Designing a minibinder for a pentatricopeptide repeat protein

The target is a pentatricopeptide repeat-containing protein from Adineta ricciae, possibly a single domain of it: MAVSFVVPFRLVKSHYYTIMRTIVSSPQLNIELEMRRLNQKKQFTKTLDLFDKHQNHGTLTDRIIVQALKACTQLGSLERGQNIHKKLSSQLKNDIYVQTSLIHFYSKFALFV

The starting binder has 78 residues: MIEELEKFEEKLRKNGYFKVAKVIKNFIKLLKSSSKSEIQMIIDEMLEIVEENLKSGSKEGKEIIERLEEILEDMINQ

Folding the sequences together gives this model.
């Protein structure tokens, strides 16, 4: 089967449509972008509400965790941030952006120890 | 190379800047376990968080930031 004989147009077109569908998740929230928008508007409680709705049925990325930790930091919510930290996968615990966000988060509470 | 940063953290801690010293100590740990390509990002974040935890407009805060920047610049240029 010679699928590749239309590589310049037909295969690229088929591949292009598949890539565009994957990149553009248009009917669903791009949760990281919405969380960032909410944080920029200082609506930190709404950020965490959106995080809670997503974490049960969506993939948690480093970008999503960073935005959730930023909201916890700004709200002064030690318990929420500690729960997020505790539930991180080992891959996310070793992520450099997550680690810097955790340092920022815990810096807000260092005065209590 | 990190020795100057460690000495600065100790100086801040002994002079009562416990929160800032704690931040720097945690970033020192991160620097020790990080690749060379990650160092610039770590330094940028450290400066942002340290500045955030100093009193705005204070002479002492400005001196701390300036000294920290000097130490970190020397680290990068080596």
């Amino acid at each position: 089967m010679a699928v590749s004989f239309v590589v310049p147009f037909r295969l690229v077109k088929s591949h292009y449509y598949t890539i565009m569908r994957t990149i553009v998740s248009s009917p669903q929230l791009n949760i990281e972008l919405e969380m960032r928008r909410l944080n920029q508007k200082k609506q930190f409680t709404k950020t965490l509400d959106l995080f809670d709705k997503h974490q049960n049925h969506g993939t948690l990325t480093d970008r999503i965790i960073v935005q959730a930790l930023k909201a916890c930091t700004q709200l002064g919510s030690l318990e929420r941030g500690q729960n997020i930290h505790k539930k991180l996968s080992s891959q996310l615990k070793n992520d450099i952006y997550v680690q810097t966000s955790l340092i920022h988060f815990y810096s807000k509470f260092a005065l209590f120890v | 190379m990190i020795e100057e940063l460690e000495k600065f953290e100790e100086k801040l801690r002994k002079n009562g800047y416990f929160k800032v010293a704690k931040v720097i100590k945690n970033f020192i740990k991160l620097l020790k376990s990080s690749s060379k390509s990650e160092i610039q990002m770590i330094i940028d974040e450290m400066l942002e968080i340290v500045e955030e935890n100093l009193k705005s407009g204070s002479k002492e805060g400005k001196e701390i930031i300036e000294r920290l920047e000097e130490i970190l610049e020397d680290m990068i240029n080596q």

At first, the binder's second and third helices lie against a helical patch of the target, with greasy Ile96 and Ile103 near Tyr97, Gln99 and Thr100, and polar His104 and Lys108 at one end. Every structure and outcome here is a model's prediction, not an experimental result. Each candidate mutates the current lead, the best binder so far.

1. Where does Ile43 to Tyr stand against the starting lead in predicted binding? Behind it. This third-helix position has no steady target contact, and the candidate cannot be placed confidently, so the contacts leave the loss unexplained.

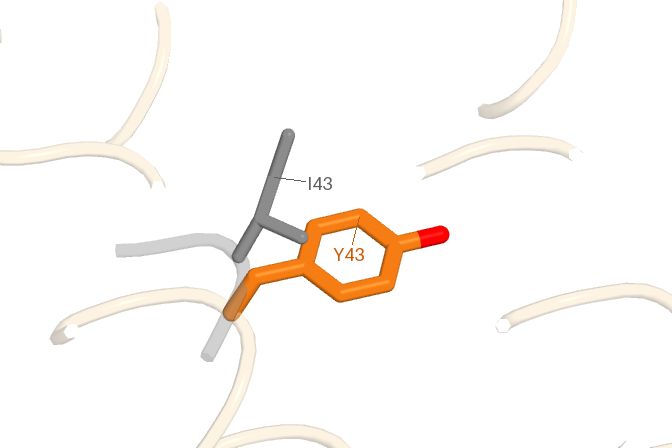
Ile43 to Tyr, old side chain gray and new orange, with no target residue (blue in these close-ups) near enough to draw. Throughout, dashed lines are the polar contacts of just the one model drawn; only those that persist from model to model count as bonds in the text.

2. Does Glu45 to Ser make the modelled binder less sticky? No, stickier, and the mutation is kept. Both side chains rest on target Thr100 from the third helix. Serine may suit this neutral spot by sparing it a bulky, charged neighbour.

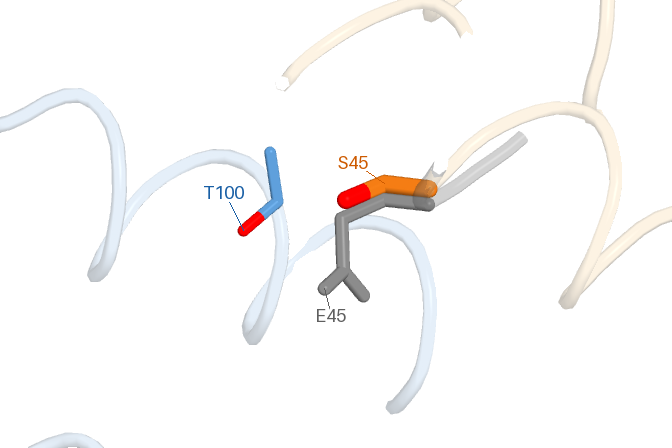
Glu45 to Ser beside target Thr100.

3. What happens to predicted binding with Val23 to Lys, Leu30 to Met, Glu38 to Arg and Ile49 to Val? It gets much weaker. In the lead, Val23 grazes target Ile103 and Ser107, Leu30 and Glu38 meet Ile96, and Ile49 meets His104. No reliable pose emerges. Added positive charge beside greasy residues could be responsible, but no mutation is isolated.

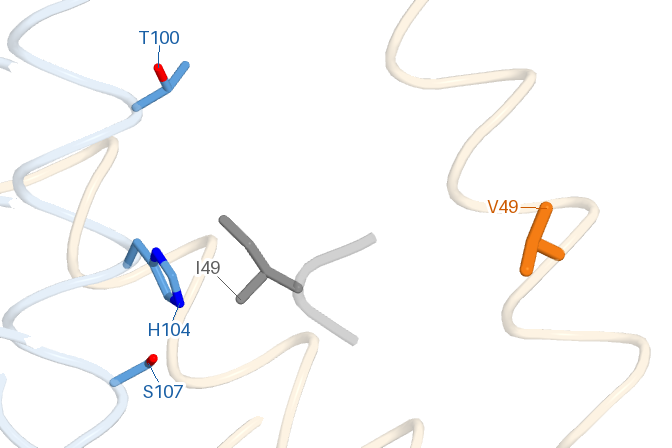
Ile49 to Val, overlaid on the earlier pose near target Thr100, His104 and Ser107.

4. Is a candidate with Phe27 to Tyr, Ile42 to Val, Ile49 to Arg and Glu52 to Gln predicted to bind more strongly? No, far more weakly, and its placement is uncertain. The first three alter hydrophobic contacts with target Ile103, Ile96 and His104, respectively. The last removes the charge that pairs with target Lys108. Any could contribute.

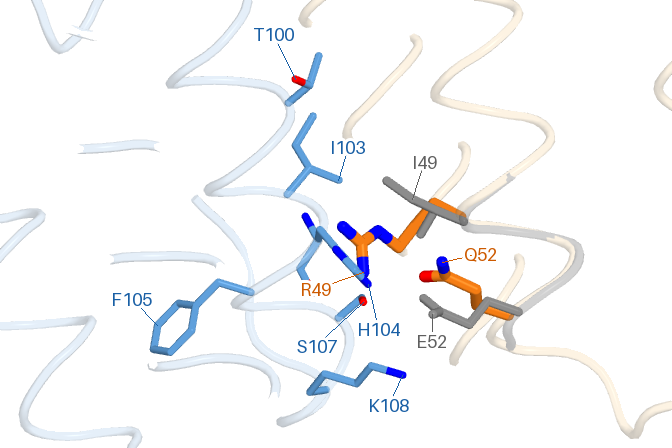
Ile49 to Arg and Glu52 to Gln, overlaid on the earlier pose near target His104 and Lys108.

5. In which direction do Val23 to Leu, Leu30 to Tyr, Ile42 to Ser and Ile49 to Leu push predicted binding? Sharply downward, leaving no trustworthy pose. Leu30 and Ile42 both touch target Ile96 in the lead, so enlarging one while making the other small and polar may spoil that packing.

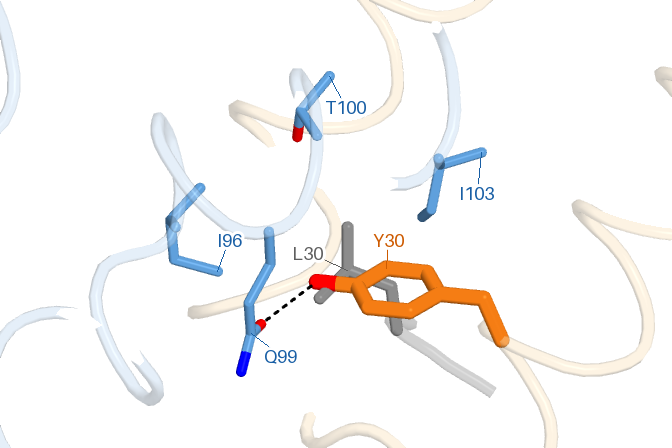
Leu30 to Tyr near target Ile96, Gln99, Thr100 and Ile103.

6. Where does Ser45 to Leu stand in predicted binding? Far behind the current lead. Serine sits against target Thr100, whereas the leucine candidate has no dependable placement. Since serine also beats glutamate, space here seems tight.

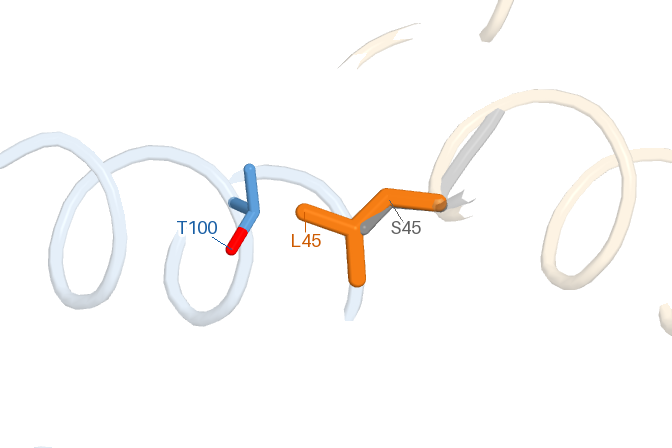
Ser45 to Leu, overlaid on the earlier pose beside target Thr100.

7. Do Lys19 to Tyr, Phe27 to Leu, Leu30 to Val and Glu38 to Met make the modelled binder less sticky? Yes, much less, and no clear pose remains. Lys19 only brushes target Ser107, but Phe27 covers Ile103, and Leu30 and Glu38 touch Ile96. Shrinking two second-helix hydrophobic residues may leave gaps, though the other mutations could matter too.

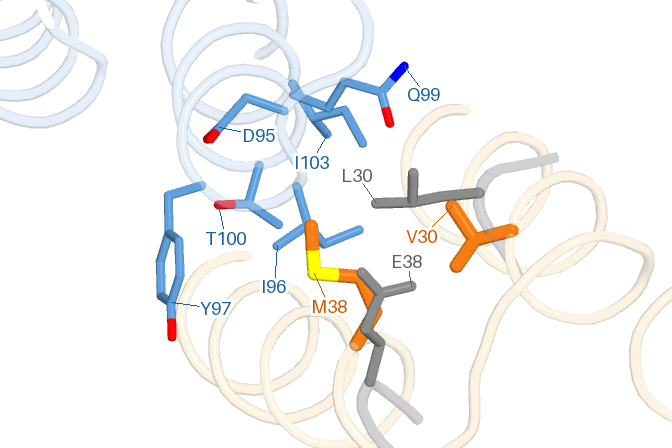
Leu30 to Val and Glu38 to Met, overlaid on the earlier pose near target Ile96, Gln99 and Ile103.

8. What happens to predicted binding with Asn26 to Gln, Met41 to Phe and Glu73 to Thr? It improves, and all three carry forward. The pose shifts. The longer Gln26 keeps target Ile103 and reaches Phe112. Phe41 retains methionine's partners, target Ile96, Tyr97 and Thr100, using a more rigid side chain. On the fourth helix, Thr73 meets target Phe5, where glutamate had no steady partner. The credit cannot be divided.

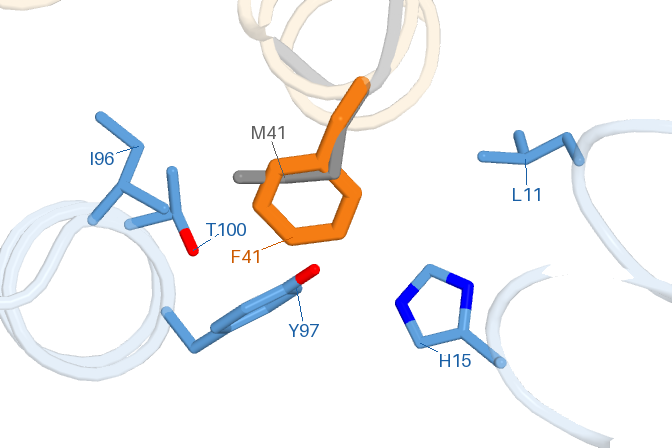
Met41 to Phe, with the old binder overlaid on the new pose, near target Ile96, Tyr97 and Thr100.

9. Are Asp44 to Leu, Ile49 to Tyr and Glu69 to Trp predicted to strengthen binding? No, it appears far weaker, with no convincing pose. In the lead, Asp44 skims target Pro8 and Leu11, Ile49 lies on His104, and Glu69 has no steady partner. The larger replacements may crowd the interface.

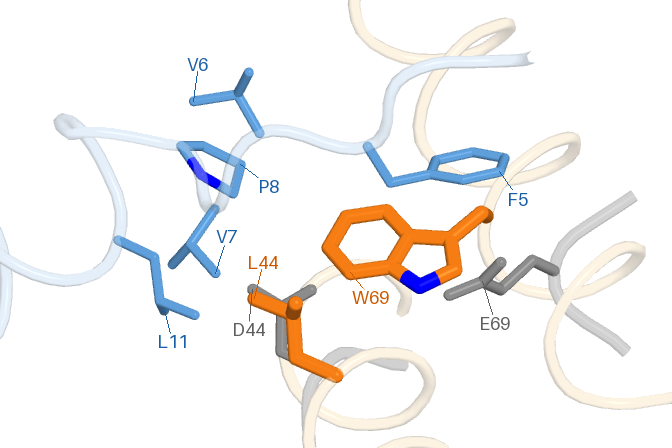
Glu69 to Trp and Asp44 to Leu, overlaid on the earlier pose near target Phe5, Pro8 and Leu11.

10. Which way do Gln26 to Arg, Leu30 to Phe, Phe41 to Tyr and Glu52 to Val push predicted binding? Steeply downward, and the placement becomes unreliable. Three alter packing along the target's Ile96 to Ile103 stretch, while valine cannot reproduce Glu52's hydrogen bond to His104 or salt bridge to Lys108. No single cause is established.

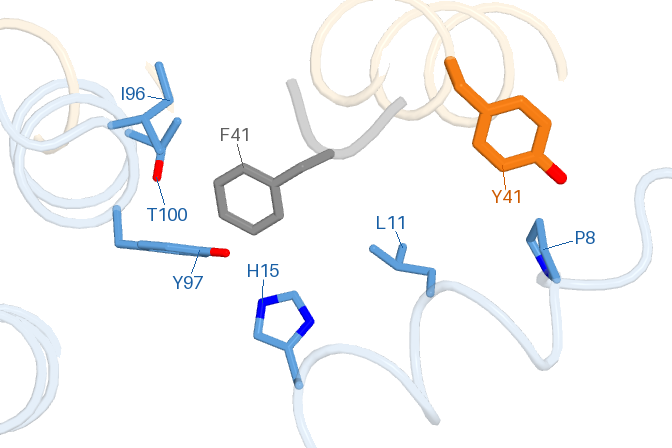
Phe41 to Tyr, overlaid on the earlier pose near target Ile96, Tyr97 and Thr100.

11. Where does Glu70 to Gln stand in predicted binding? About level with the current lead, which stays. Neither side chain steadily touches the target from this fourth-helix position, so its charge seems to matter little.

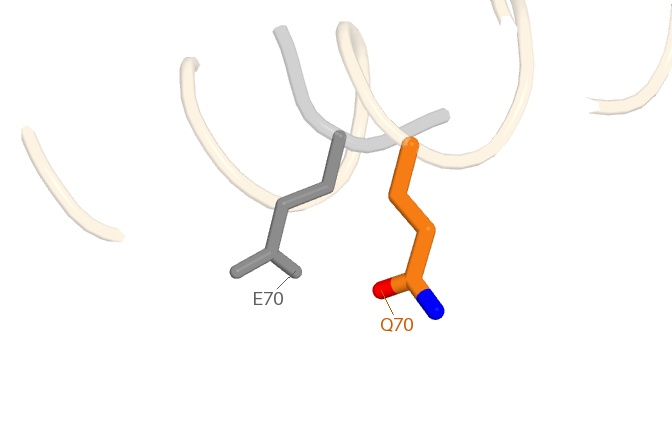
Glu70 to Gln, with no target residue near enough to draw.

12. Does Glu52 to Ser make the modelled binder less sticky? Yes, much less. Glutamate hydrogen-bonds to target His104 and forms a salt bridge with Lys108, while short, neutral serine holds neither. This lone mutation suggests that those polar contacts anchor the third helix.

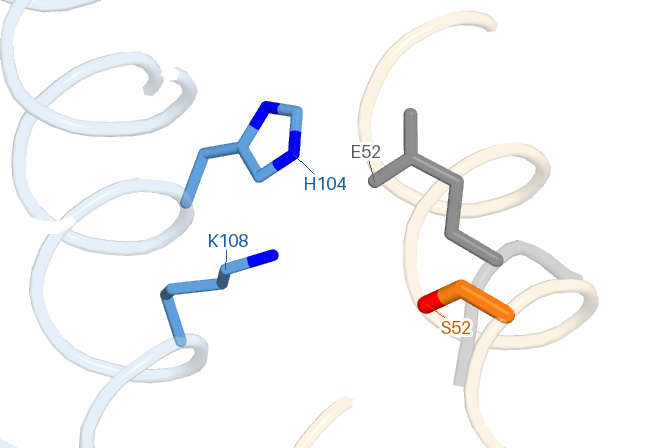
Glu52 to Ser beside target His104 and Lys108.

13. What happens to predicted binding with Lys19 to Thr, Phe27 to Tyr, Leu30 to Phe and Ile49 to Val? It weakens greatly. In a shifted pose, position 19 trades a hydrogen bond to the backbone of target Ser107 for contact with Phe112. Tyr27 and Val49 keep their partners, Phe30 spreads onto target Thr100 and Ile103, and binder Asn53 bonds to Ser107. These contacts do not readily explain the drop.

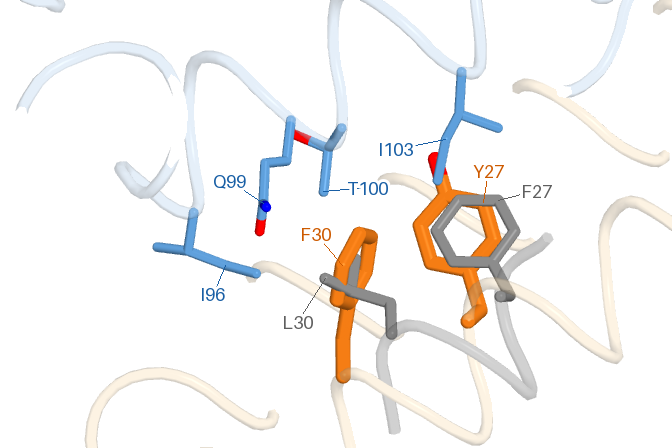
Leu30 to Phe and Phe27 to Tyr near target Ile96, Thr100 and Ile103.

14. Are Phe27 to Leu, Ile49 to Leu and Glu69 to Gln predicted to strengthen binding? No, it appears weaker. Leu27 loses the ring's hold on target Thr100 and Ile103, although Leu49 extends from His104 to Ser107 and Lys108. Gln69 remains unengaged. The pose moves, taking binder Leu30, Phe41 and Ile42 off target Ile96. The lost packing may outweigh the gains.

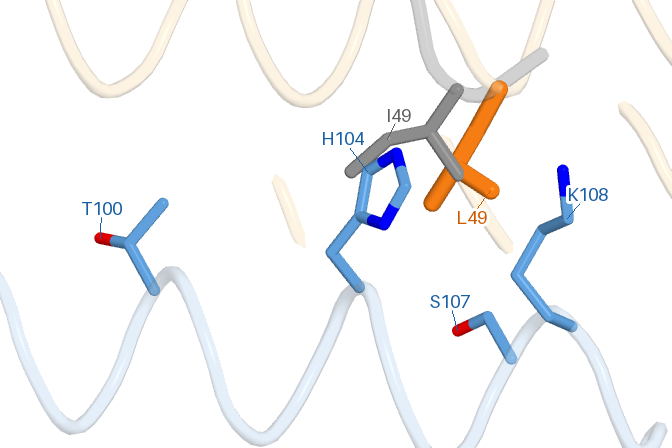
Ile49 to Leu near target His104, Ser107 and Lys108.

15. In which direction does Glu52 to Arg push predicted binding? Far downward, with no credible pose. A positive side chain replaces the acid paired with target Lys108, probably turning attraction into repulsion. Serine's result suggests that losing the acid is already costly.

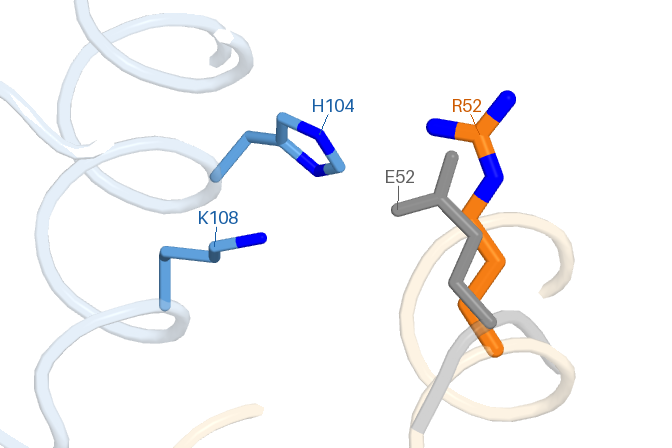
Glu52 to Arg beside target His104 and Lys108.

16. Where does a candidate with Ser34 to Ala, Ser37 to Glu, Leu47 to Phe and Ile49 to Val stand in predicted binding? Far ahead, and it becomes the current lead. Two previously unengaged third-helix positions join in: Glu37 meets target His15, and Phe47 lies against Phe9 and Arg10, natural partners for an aromatic ring. Val49 stays on target His104, and Ala34, in a loop, makes no steady contact. As the pose shifts, binder Leu30 moves from target Ile96 toward Thr100 and Ile103, and Ser45 leaves Thr100. The broader interface plausibly explains the gain. Val49 also appears in poorer candidates, so its own effect is unknown.

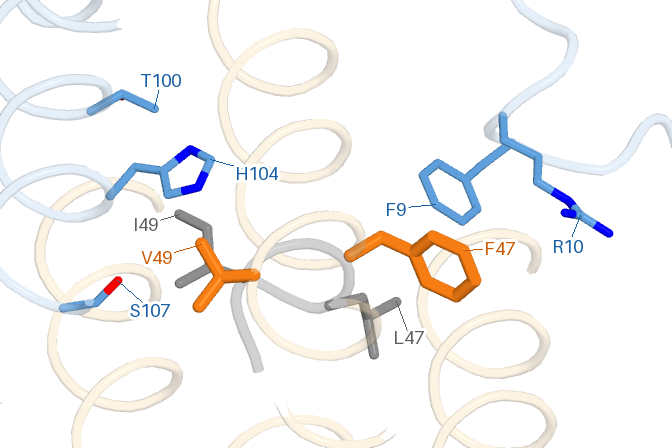
Ile49 to Val and Leu47 to Phe near target Phe9, Arg10 and His104.

17. Do Gln26 to Pro, Phe27 to Gly, Phe47 to Leu and Glu52 to Asp make the modelled binder less sticky? Yes, much less. In an altered pose, Pro26 loses target Phe112, Gly27 scarcely reaches Ile103, and Leu47 lets go of Phe9 and Arg10. Asp52 keeps the charge but loses the salt bridge to target Lys108, apparently falling short. Proline and glycine may also destabilize the second helix.

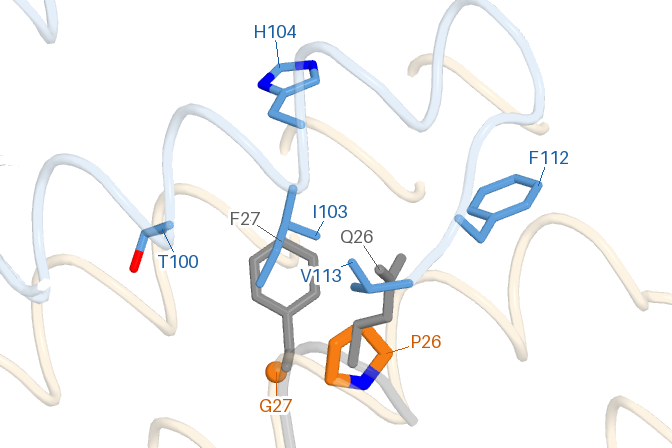
Gln26 to Pro and Phe27 to Gly near target Thr100, Ile103 and Phe112.

18. What happens to predicted binding with Gln40 to Tyr, Ile42 to Tyr, Glu52 to Tyr and Thr73 to Trp? It falls heavily, and the pose is uncertain. In the lead, Gln40 hydrogen-bonds to the backbone of target Phe9 and Val12, Thr73 bonds to that of Phe9, and Ile42 touches Ile96. Bulky rings probably disrupt these close fits, and Glu52's salt bridge is sacrificed too.

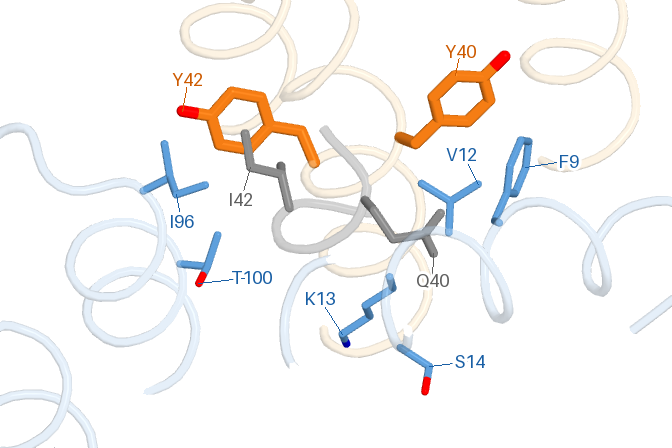
Gln40 to Tyr and Ile42 to Tyr near target Phe9, Val12 and Ile96.

19. Is Phe41 to Leu predicted to strengthen binding? No, it appears far weaker. Phenylalanine nestles among target Tyr16, Tyr17, Tyr97 and Thr100, while leucine touches only Ile96 and Tyr97. The pose shifts, and binder Glu37, Glu38 and Gln40 lose contacts. The ring seems to fill this tyrosine-lined site and hold its neighbours in place.

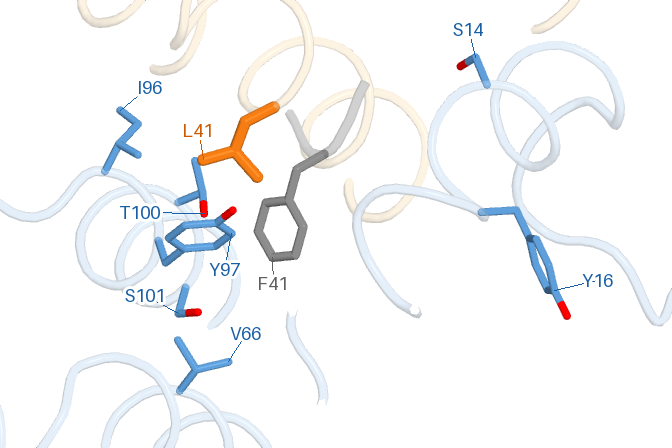
Phe41 to Leu near target Tyr16, Ile96, Tyr97 and Thr100.

The best design is candidate 16, with a confidently modelled interface and predicted binding far better than the start: MIEELEKFEEKLRKNGYFKVAKVIKQFIKLLKSASKEEIQFIIDSMFEVVEENLKSGSKEGKEIIERLEEILTDMINQ

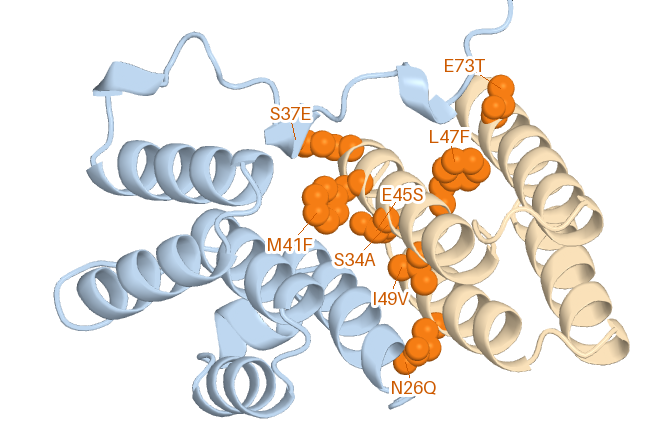
The final complex, target pale blue and binder pale orange, with side chains that differ from the start as orange spheres.

What does this target want? Single mutations give the clearest evidence. The predictions favor phenylalanine at binder position 41 among the target's tyrosines, glutamate at 52 for target His104 and Lys108, and small serine at 45.

With less certainty, they favor hydrophobic Phe27 and Leu30 over target Thr100 and Ile103, Ile42 on Ile96, and a compact aliphatic residue at 49 against His104. They also favor reaching the target's N-terminal stretch, with binder Phe47 on Phe9 and Arg10, Glu69 paired with Arg10, and polar Gln40, Thr73 and Asn77 bonding to its backbone.

The predictions argue against removing or reversing the charge at binder position 52, enlarging 45, putting leucine at 41 or tyrosine at 43, and adding several bulky rings to closely fitted positions at once.